User: A tyrosine sits in a loop beside the helices that form this site. The target is a GntR-family DNA-binding transcriptional regulator from Acidobacteriota, possibly just one domain of it, and the design is a 66-residue minibinder.

Target: MTPPRPMTSSSLTEHAHQSIKRHILSTSMTRGERLTEEFFARELGISKSPVREAMNSLEREGLLRIEPRRGAYVRTFSDREIADLYAVREILEAYAATHADVTDEFVAGLRASVNRTKEILQRDDKASHIEEDIAFHAQIVEAAGNAELTRVHANIQDKLWLCRCQTYQITSTDTPKAHGEITERFAAGDRAGAVEAVRGHIQFVSKALQRAQLPA

Starting binder: MPKTFEGVKRTGNAEALIRFYRANGLTEESLLMDLRFRAYEWKDSKDPAEQKLYRDIKKYLKRKEQ

In silico complex, binder last:
Amino acid sequence: MTPPRPMTSSSLTEHAHQSIKRHILSTSMTRGERLTEEFFARELGISKSPVREAMNSLEREGLLRIEPRRGAYVRTFSDREIADLYAVREILEAYAATHADVTDEFVAGLRASVNRTKEILQRDDKASHIEEDIAFHAQIVEAAGNAELTRVHANIQDKLWLCRCQTYQITSTDTPKAHGEITERFAAGDRAGAVEAVRGHIQFVSKALQRAQLPA
Amino acid sequence: MPKTFEGVKRTGNAEALIRFYRANGLTEESLLMDLRFRAYEWKDSKDPAEQKLYRDIKKYLKRKEQ
Repeated sequence: MTPPRPMTSSSLTEHAHQSIKRHILSTSMTRGERLTEEFFARELGISKSPVREAMNSLEREGLLRIEPRRGAYVRTFSDREIADLYAVREILEAYAATHADVTDEFVAGLRASVNRTKEILQRDDKASHIEEDIAFHAQIVEAAGNAELTRVHANIQDKLWLCRCQTYQITSTDTPKAHGEITERFAAGDRAGAVEAVRGHIQFVSKALQRAQLPA
Repeated sequence: MPKTFEGVKRTGNAEALIRFYRANGLTEESLLMDLRFRAYEWKDSKDPAEQKLYRDIKKYLKRKEQ
């Protein structure tokens, strides 16, 4: 067993970045409450400098907004911005499905995710449902073997996770059927059908959410 | 009296669904957002309970928002 190494300044910034990001993705901030360098410096037991660097990085990633004289806040998204995020997600995931290395392990992983989603829905666990949904799509993106695609897609999914926290974590009950169709199209060698099933699933959820935001 | 979303959905009873949401702490705004989502999600469903819910939710939303 190897003891942990002392953290360098660069490593402290990475640690702060990961810790702050996990904090904002796992909890909702109370209205009027702000994120401060002091709070995270104290929480993490480090100086303010690496925390400041991490918070600036998170703002560049689009997850925080730093307001002069008011502090830093978790980013919020307009209805249009949410629709735009889903449009970009569709483009990225269609590309991923087109280039995925479809192995037995890949198909088995997708099938396992479909089964877990069915179990999660039975117990009405919305947070686990959102996490499993992200994990399902991440498997497809990872199978394309493109590190830049993976990085950009993860950023889009982080933003969409924040959007879901802002919309009472609304989740589709059609997800196991939609994910099942995508999975079985890959398993059957129907790549074009799998790509269209991915597009259709993302479009369906995006439209349902857009309707949720508009009065009848 | 069902205590889960799936149990309430199987009743096909929109008033039961609305009571379930309110018992789980949804604000009126969040409730309406969820019902609009469900209306879109279930509009073409082949499940009789979901179709009944869809029709009743549409009537509820029309009355409430017009």

How do they fit together?

Reply: Every structure and outcome here is a computer prediction, with no experiment behind it. The tyrosine is the target's Y168, in a loop that continues through I170, T171, S172 and T173. The binder's third helix lies against that loop and the target helix running from F204 to Q213. Each step makes one swap in the reference, meaning the best design so far.

User: What happens with R38W, in the binder's third helix?

Reply: It is predicted to diminish binding sharply. R38 hydrogen-bonds to the backbone of the target's T171. The variant cannot be placed with confidence, so its contacts are unknown, but a rigid tryptophan probably cannot reach that backbone the way a long, flexible arginine does. The starting design remains the reference.

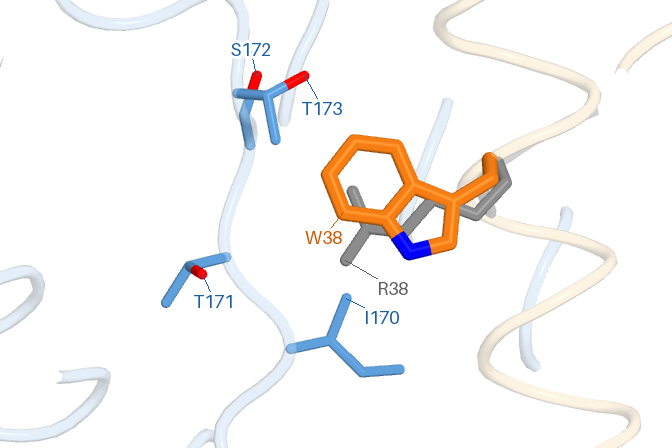
R38W overlaid on the earlier pose near target I170, T171, S172 and T173, with the old side chain gray, the new one orange and the target's residues blue. In every panel, a dashed line is a polar contact in that particular model; the description keeps to bonds found in a majority of the models.

User: And its neighbor, with F37Y?

Reply: This swap is also predicted to diminish binding greatly. The binder's F37 nestles between I170, T171 and S172 of the target loop and A208, L209 and A212 of the target helix. Tyrosine adds only a hydroxyl, yet no reliable complex emerges. The largely nonpolar pocket may have neither room nor a hydrogen-bond partner for it.

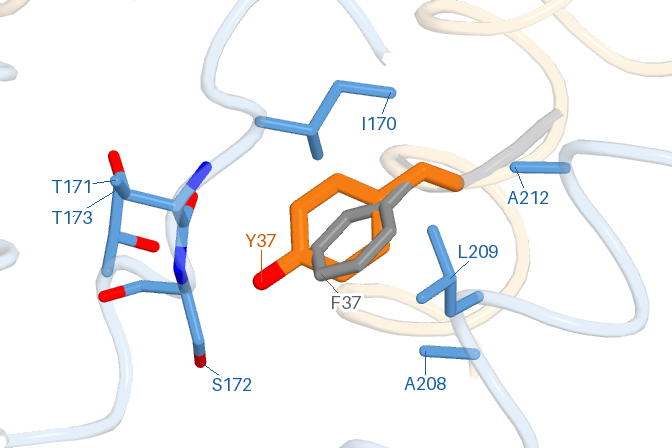
F37Y on the earlier pose, among target I170, S172, A208, L209 and A212.

User: What about D34L, a turn earlier on that helix?

Reply: Predicted binding diminishes by a wide margin. The binder's D34 only grazes the target's Y168 and I170, and leucine leaves the docking uncertain. Such light contacts don't explain so large a loss. Aspartate stays.

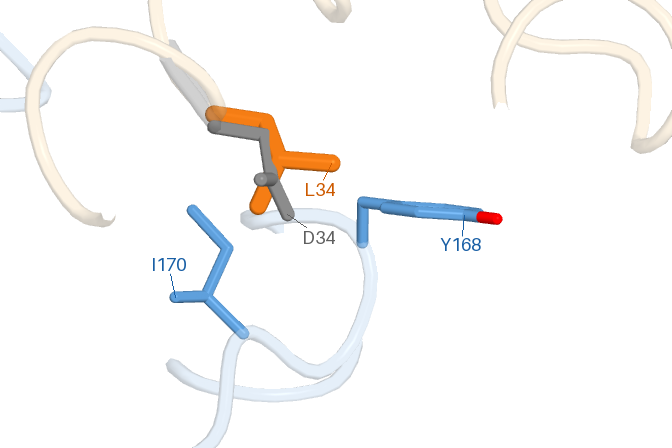
D34L superimposed on the earlier pose beside target Y168 and I170.

User: How does E6N fare, in the binder's first helix?

Reply: The prediction is for greatly diminished binding. E6 merely brushes the target's L121 and Q122. Asparagine is shorter and uncharged, and the variant has no dependable pose, but the contacts offer no clear reason why.

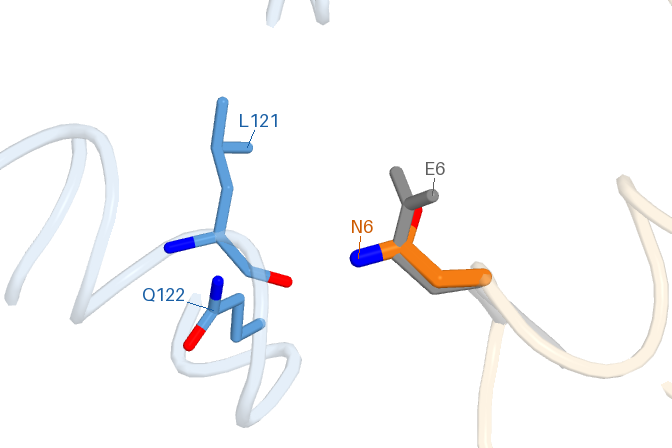
E6N on the earlier pose next to target L121 and Q122.

User: What does F37L do?

Reply: Leucine is expected to diminish binding severely, and the binder's placement becomes unclear. It keeps the nonpolar character of F37 but lacks the broad, flat ring that spans the gap from the target's I170 to L209 and A212. Taken with the tyrosine result, this suggests that the pocket selects for shape as well as hydrophobicity.

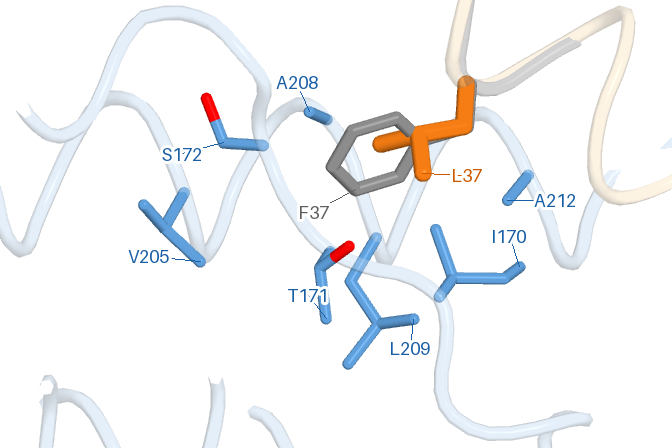
F37L overlaid on the earlier pose among target I170, V205, A208, L209 and A212.

User: What about E41R, further along the third helix?

Reply: A steep drop: the swap is predicted to diminish binding. The binder's E41 hydrogen-bonds to the target's S172 and T173, including the T173 backbone, and to the backbone of D174, while resting against F204. Its carboxylate accepts hydrogen bonds, whereas arginine is a longer, positively charged donor. That mismatch may be why no convincing complex forms. The reference is still the starting design.

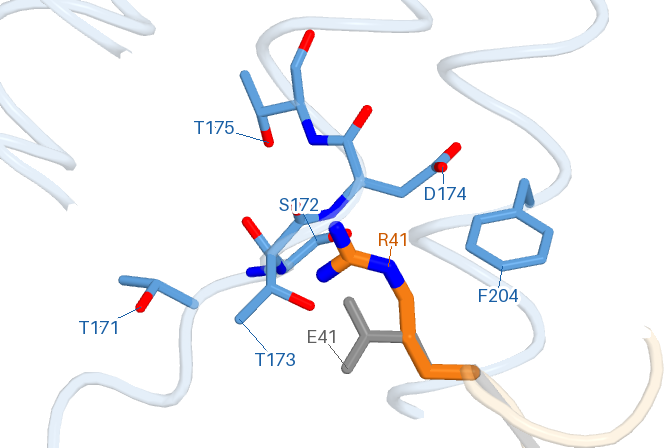
E41R on the earlier pose near target S172, T173, D174 and F204.

User: And S30E, near the beginning of that helix?

Reply: This one is predicted to boost binding. The binder's S30 hardly reaches the target's Y168, while E30 packs against it. The longer side chain likely gives the tyrosine more surface to rest on, with the charged tip free to stay near water. The design carrying S30E becomes the reference.

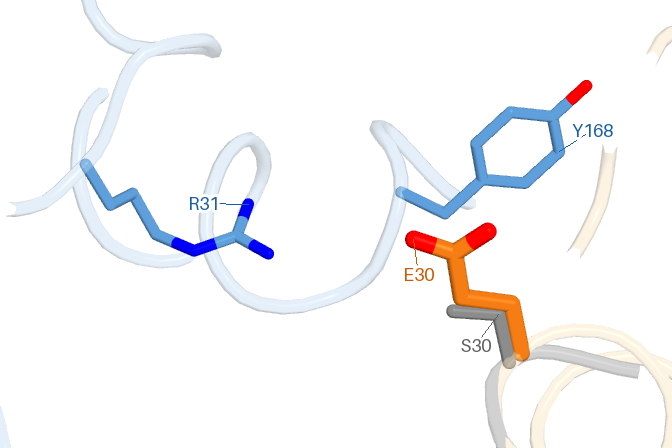
S30E with target R31 and Y168.

User: With that in place, what does F20R do in the second helix?

Reply: Modelled binding diminishes markedly. The binder's F20 has only a glancing contact with the target's D124. Arginine could in principle pair with that aspartate, but no trustworthy arrangement appears. The interface doesn't account for the loss, though phenylalanine may help hold the binder's own helices together.

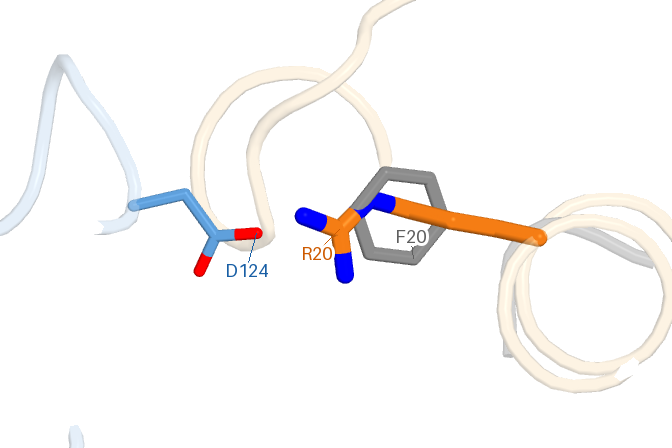
F20R superimposed on the earlier pose beside target D124.

User: How about F37E?

Reply: Glutamate is predicted to diminish binding heavily, with no well-defined pose. It removes the ring that packs against the target's I170, A208, L209 and A212. Taking the same spot would also mean pulling a negative charge out of water into mostly nonpolar surroundings, which is probably costly. F37 stays.

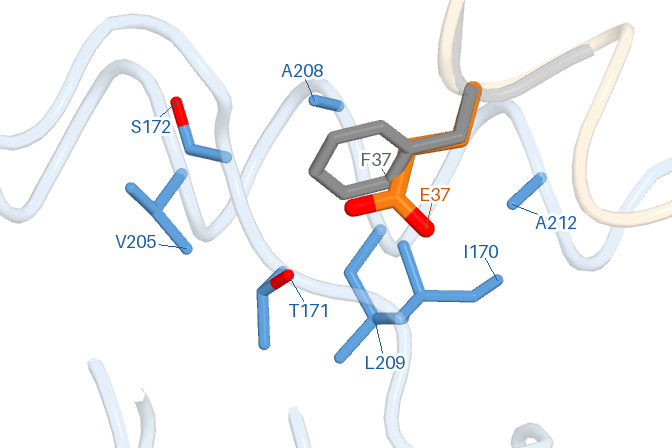
F37E on the earlier pose among target I170, S172, A208, L209 and A212.

User: What comes of M33F, also in the third helix?

Reply: The predictions have it boosting binding. The binder's M33 lies against the target's T167, I170 and A212. F33 keeps those partners and adds Y168 and Q213, so the wider ring appears to bridge loop and helix more fully.

Nearby binder residues gain contacts too: E29 now hydrogen-bonds to Y168 and packs against it, and D34 settles onto I170. The benefit may therefore come partly from a closer fit along this whole stretch. The reference now carries S30E and M33F.

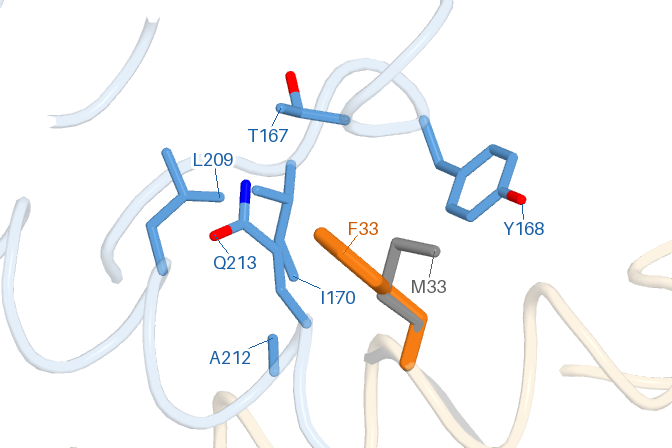
M33F with target T167, Y168, I170, A212 and Q213.

User: On that reference, what does F37R give?

Reply: Binding is expected to diminish greatly. The binder's F37 still sits among the target's I170, S172, A208, L209 and A212, and with arginine the complex is no longer modelled reliably. A positive charge seems as ill suited here as a negative one, consistent with a snug pocket that favors a plain aromatic ring.

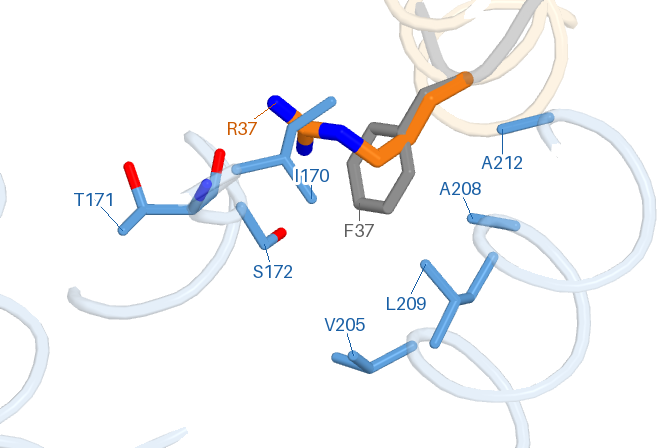
F37R overlaid on the earlier pose among target I170, S172, A208, L209 and A212.

User: And R36Q, one position earlier?

Reply: The swap is predicted to diminish binding substantially. The binder's R36 hydrogen-bonds to the backbone of the target's A212 and lies along A212, L214 and P215, where the target helix ends. Exposed carbonyls at the end of a helix generally suit a positively charged donor. Glutamine can donate but is shorter and neutral, which may explain why the variant finds no secure position.

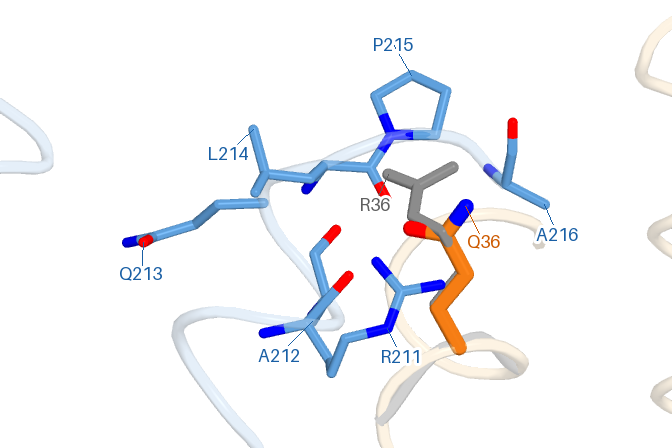
R36Q on the earlier pose near target A212, Q213, L214 and P215.

User: What if that position takes R36I?

Reply: Here too, predicted binding is far diminished and the pose is in doubt. Isoleucine could offer nonpolar surface to the target's L214 and P215, but its side chain cannot hydrogen-bond to A212. Both replacements give up arginine's reach and charge, so the position probably depends on one or both. R36 is kept.

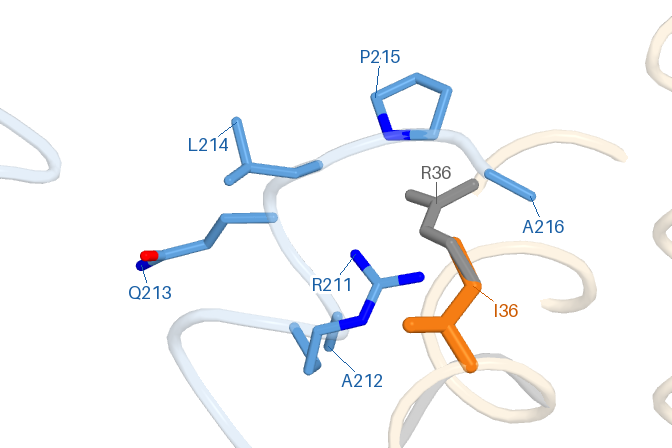
R36I superimposed on the earlier pose near target A212, L214 and P215.

User: How does Y40R turn out, in the same binder helix?

Reply: It is predicted to diminish binding by a large amount. Y40 covers the target's F204, K207, A208 and R211, a patch where an aromatic ring can lie against a phenylalanine and the carbon stems of basic side chains. The arginine variant gives no clear docking. It likely loses that packing while bringing positive charge close to K207 and R211.

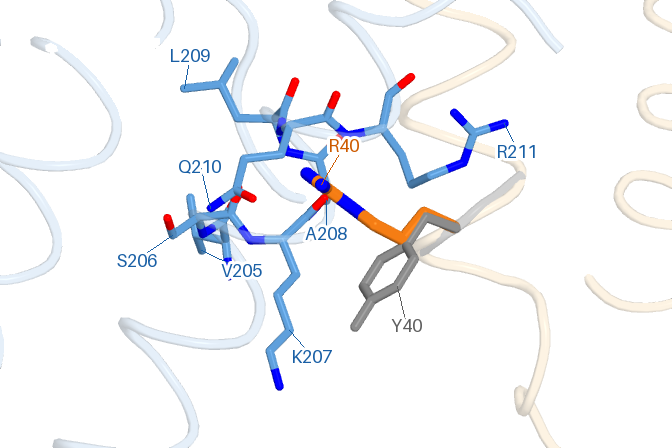
Y40R on the earlier pose beside target K207, A208 and R211.

User: What does E41R do now that S30E and M33F are present?

Reply: As before, the swap is predicted to diminish binding sharply, leaving no credible pose. The binder's E41 still makes its hydrogen bonds to the target's S172, T173 and D174. The added packing around Y168 apparently cannot make up for disturbing them.

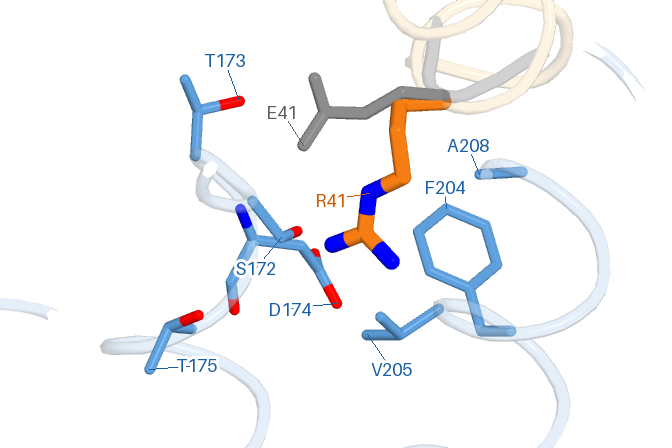
E41R overlaid on the earlier pose near target S172, T173, D174, F204 and A208.

User: And E41Q?

Reply: Glutamine greatly diminishes predicted binding as well, and the variant cannot be positioned with any assurance. It is nearly the size of glutamate, but trades an accepting oxygen for a donating amide group and loses the charge. Together with the arginine results, this suggests that the hydroxyls and backbone of the target's S172 to D174 stretch favor the carboxylate itself. The reference is unchanged.

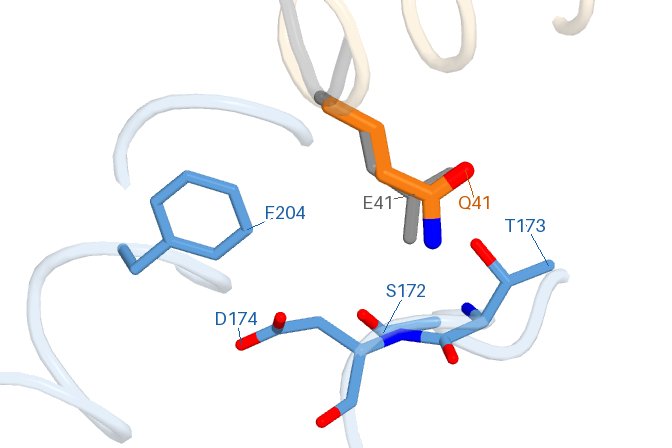
E41Q on the earlier pose with target S172, T173, D174 and F204.

User: Which design comes out best overall?

Reply: It is the one carrying S30E and M33F, which together are predicted to boost binding greatly over the start, with a confidently modelled interface.

Final binder: MPKTFEGVKRTGNAEALIRFYRANGLTEEELLFDLRFRAYEWKDSKDPAEQKLYRDIKKYLKRKEQ

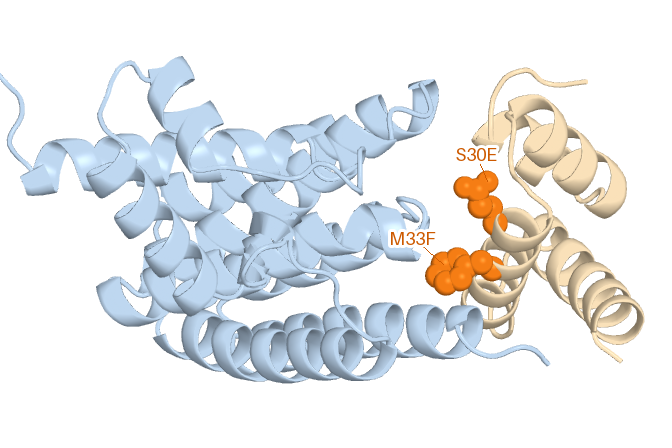
The whole final complex, with the target pale blue, the binder pale orange and the side chains that differ from the start as orange spheres.

User: What does this target want from a binder?

Reply: The predictions favor a helix that lies between the target's loop and its terminal helix, with aromatic residues along the contact face. On the binder, they favor phenylalanine at 37 for the pocket by the target's I170, L209 and A212, phenylalanine at 33 to reach Y168 and Q213, and tyrosine at 40 over F204, K207 and R211. Glutamate at 30 does better than serine against Y168, alongside the binder's E29.

They also favor specific polar partners around that core: arginine at 36 for the backbone of the target's A212, arginine at 38 for the backbone of T171, and glutamate at 41 for S172, T173 and D174.

They weigh against a hydroxyl, a charge or a smaller aliphatic side chain at 37, arginine at 40, and replacing those polar partners, even with glutamine at 36 or 41. Light contact is no guarantee that a position is free to change, either: the swaps tried at the binder's E6, F20 and D34 are all predicted to diminish binding greatly.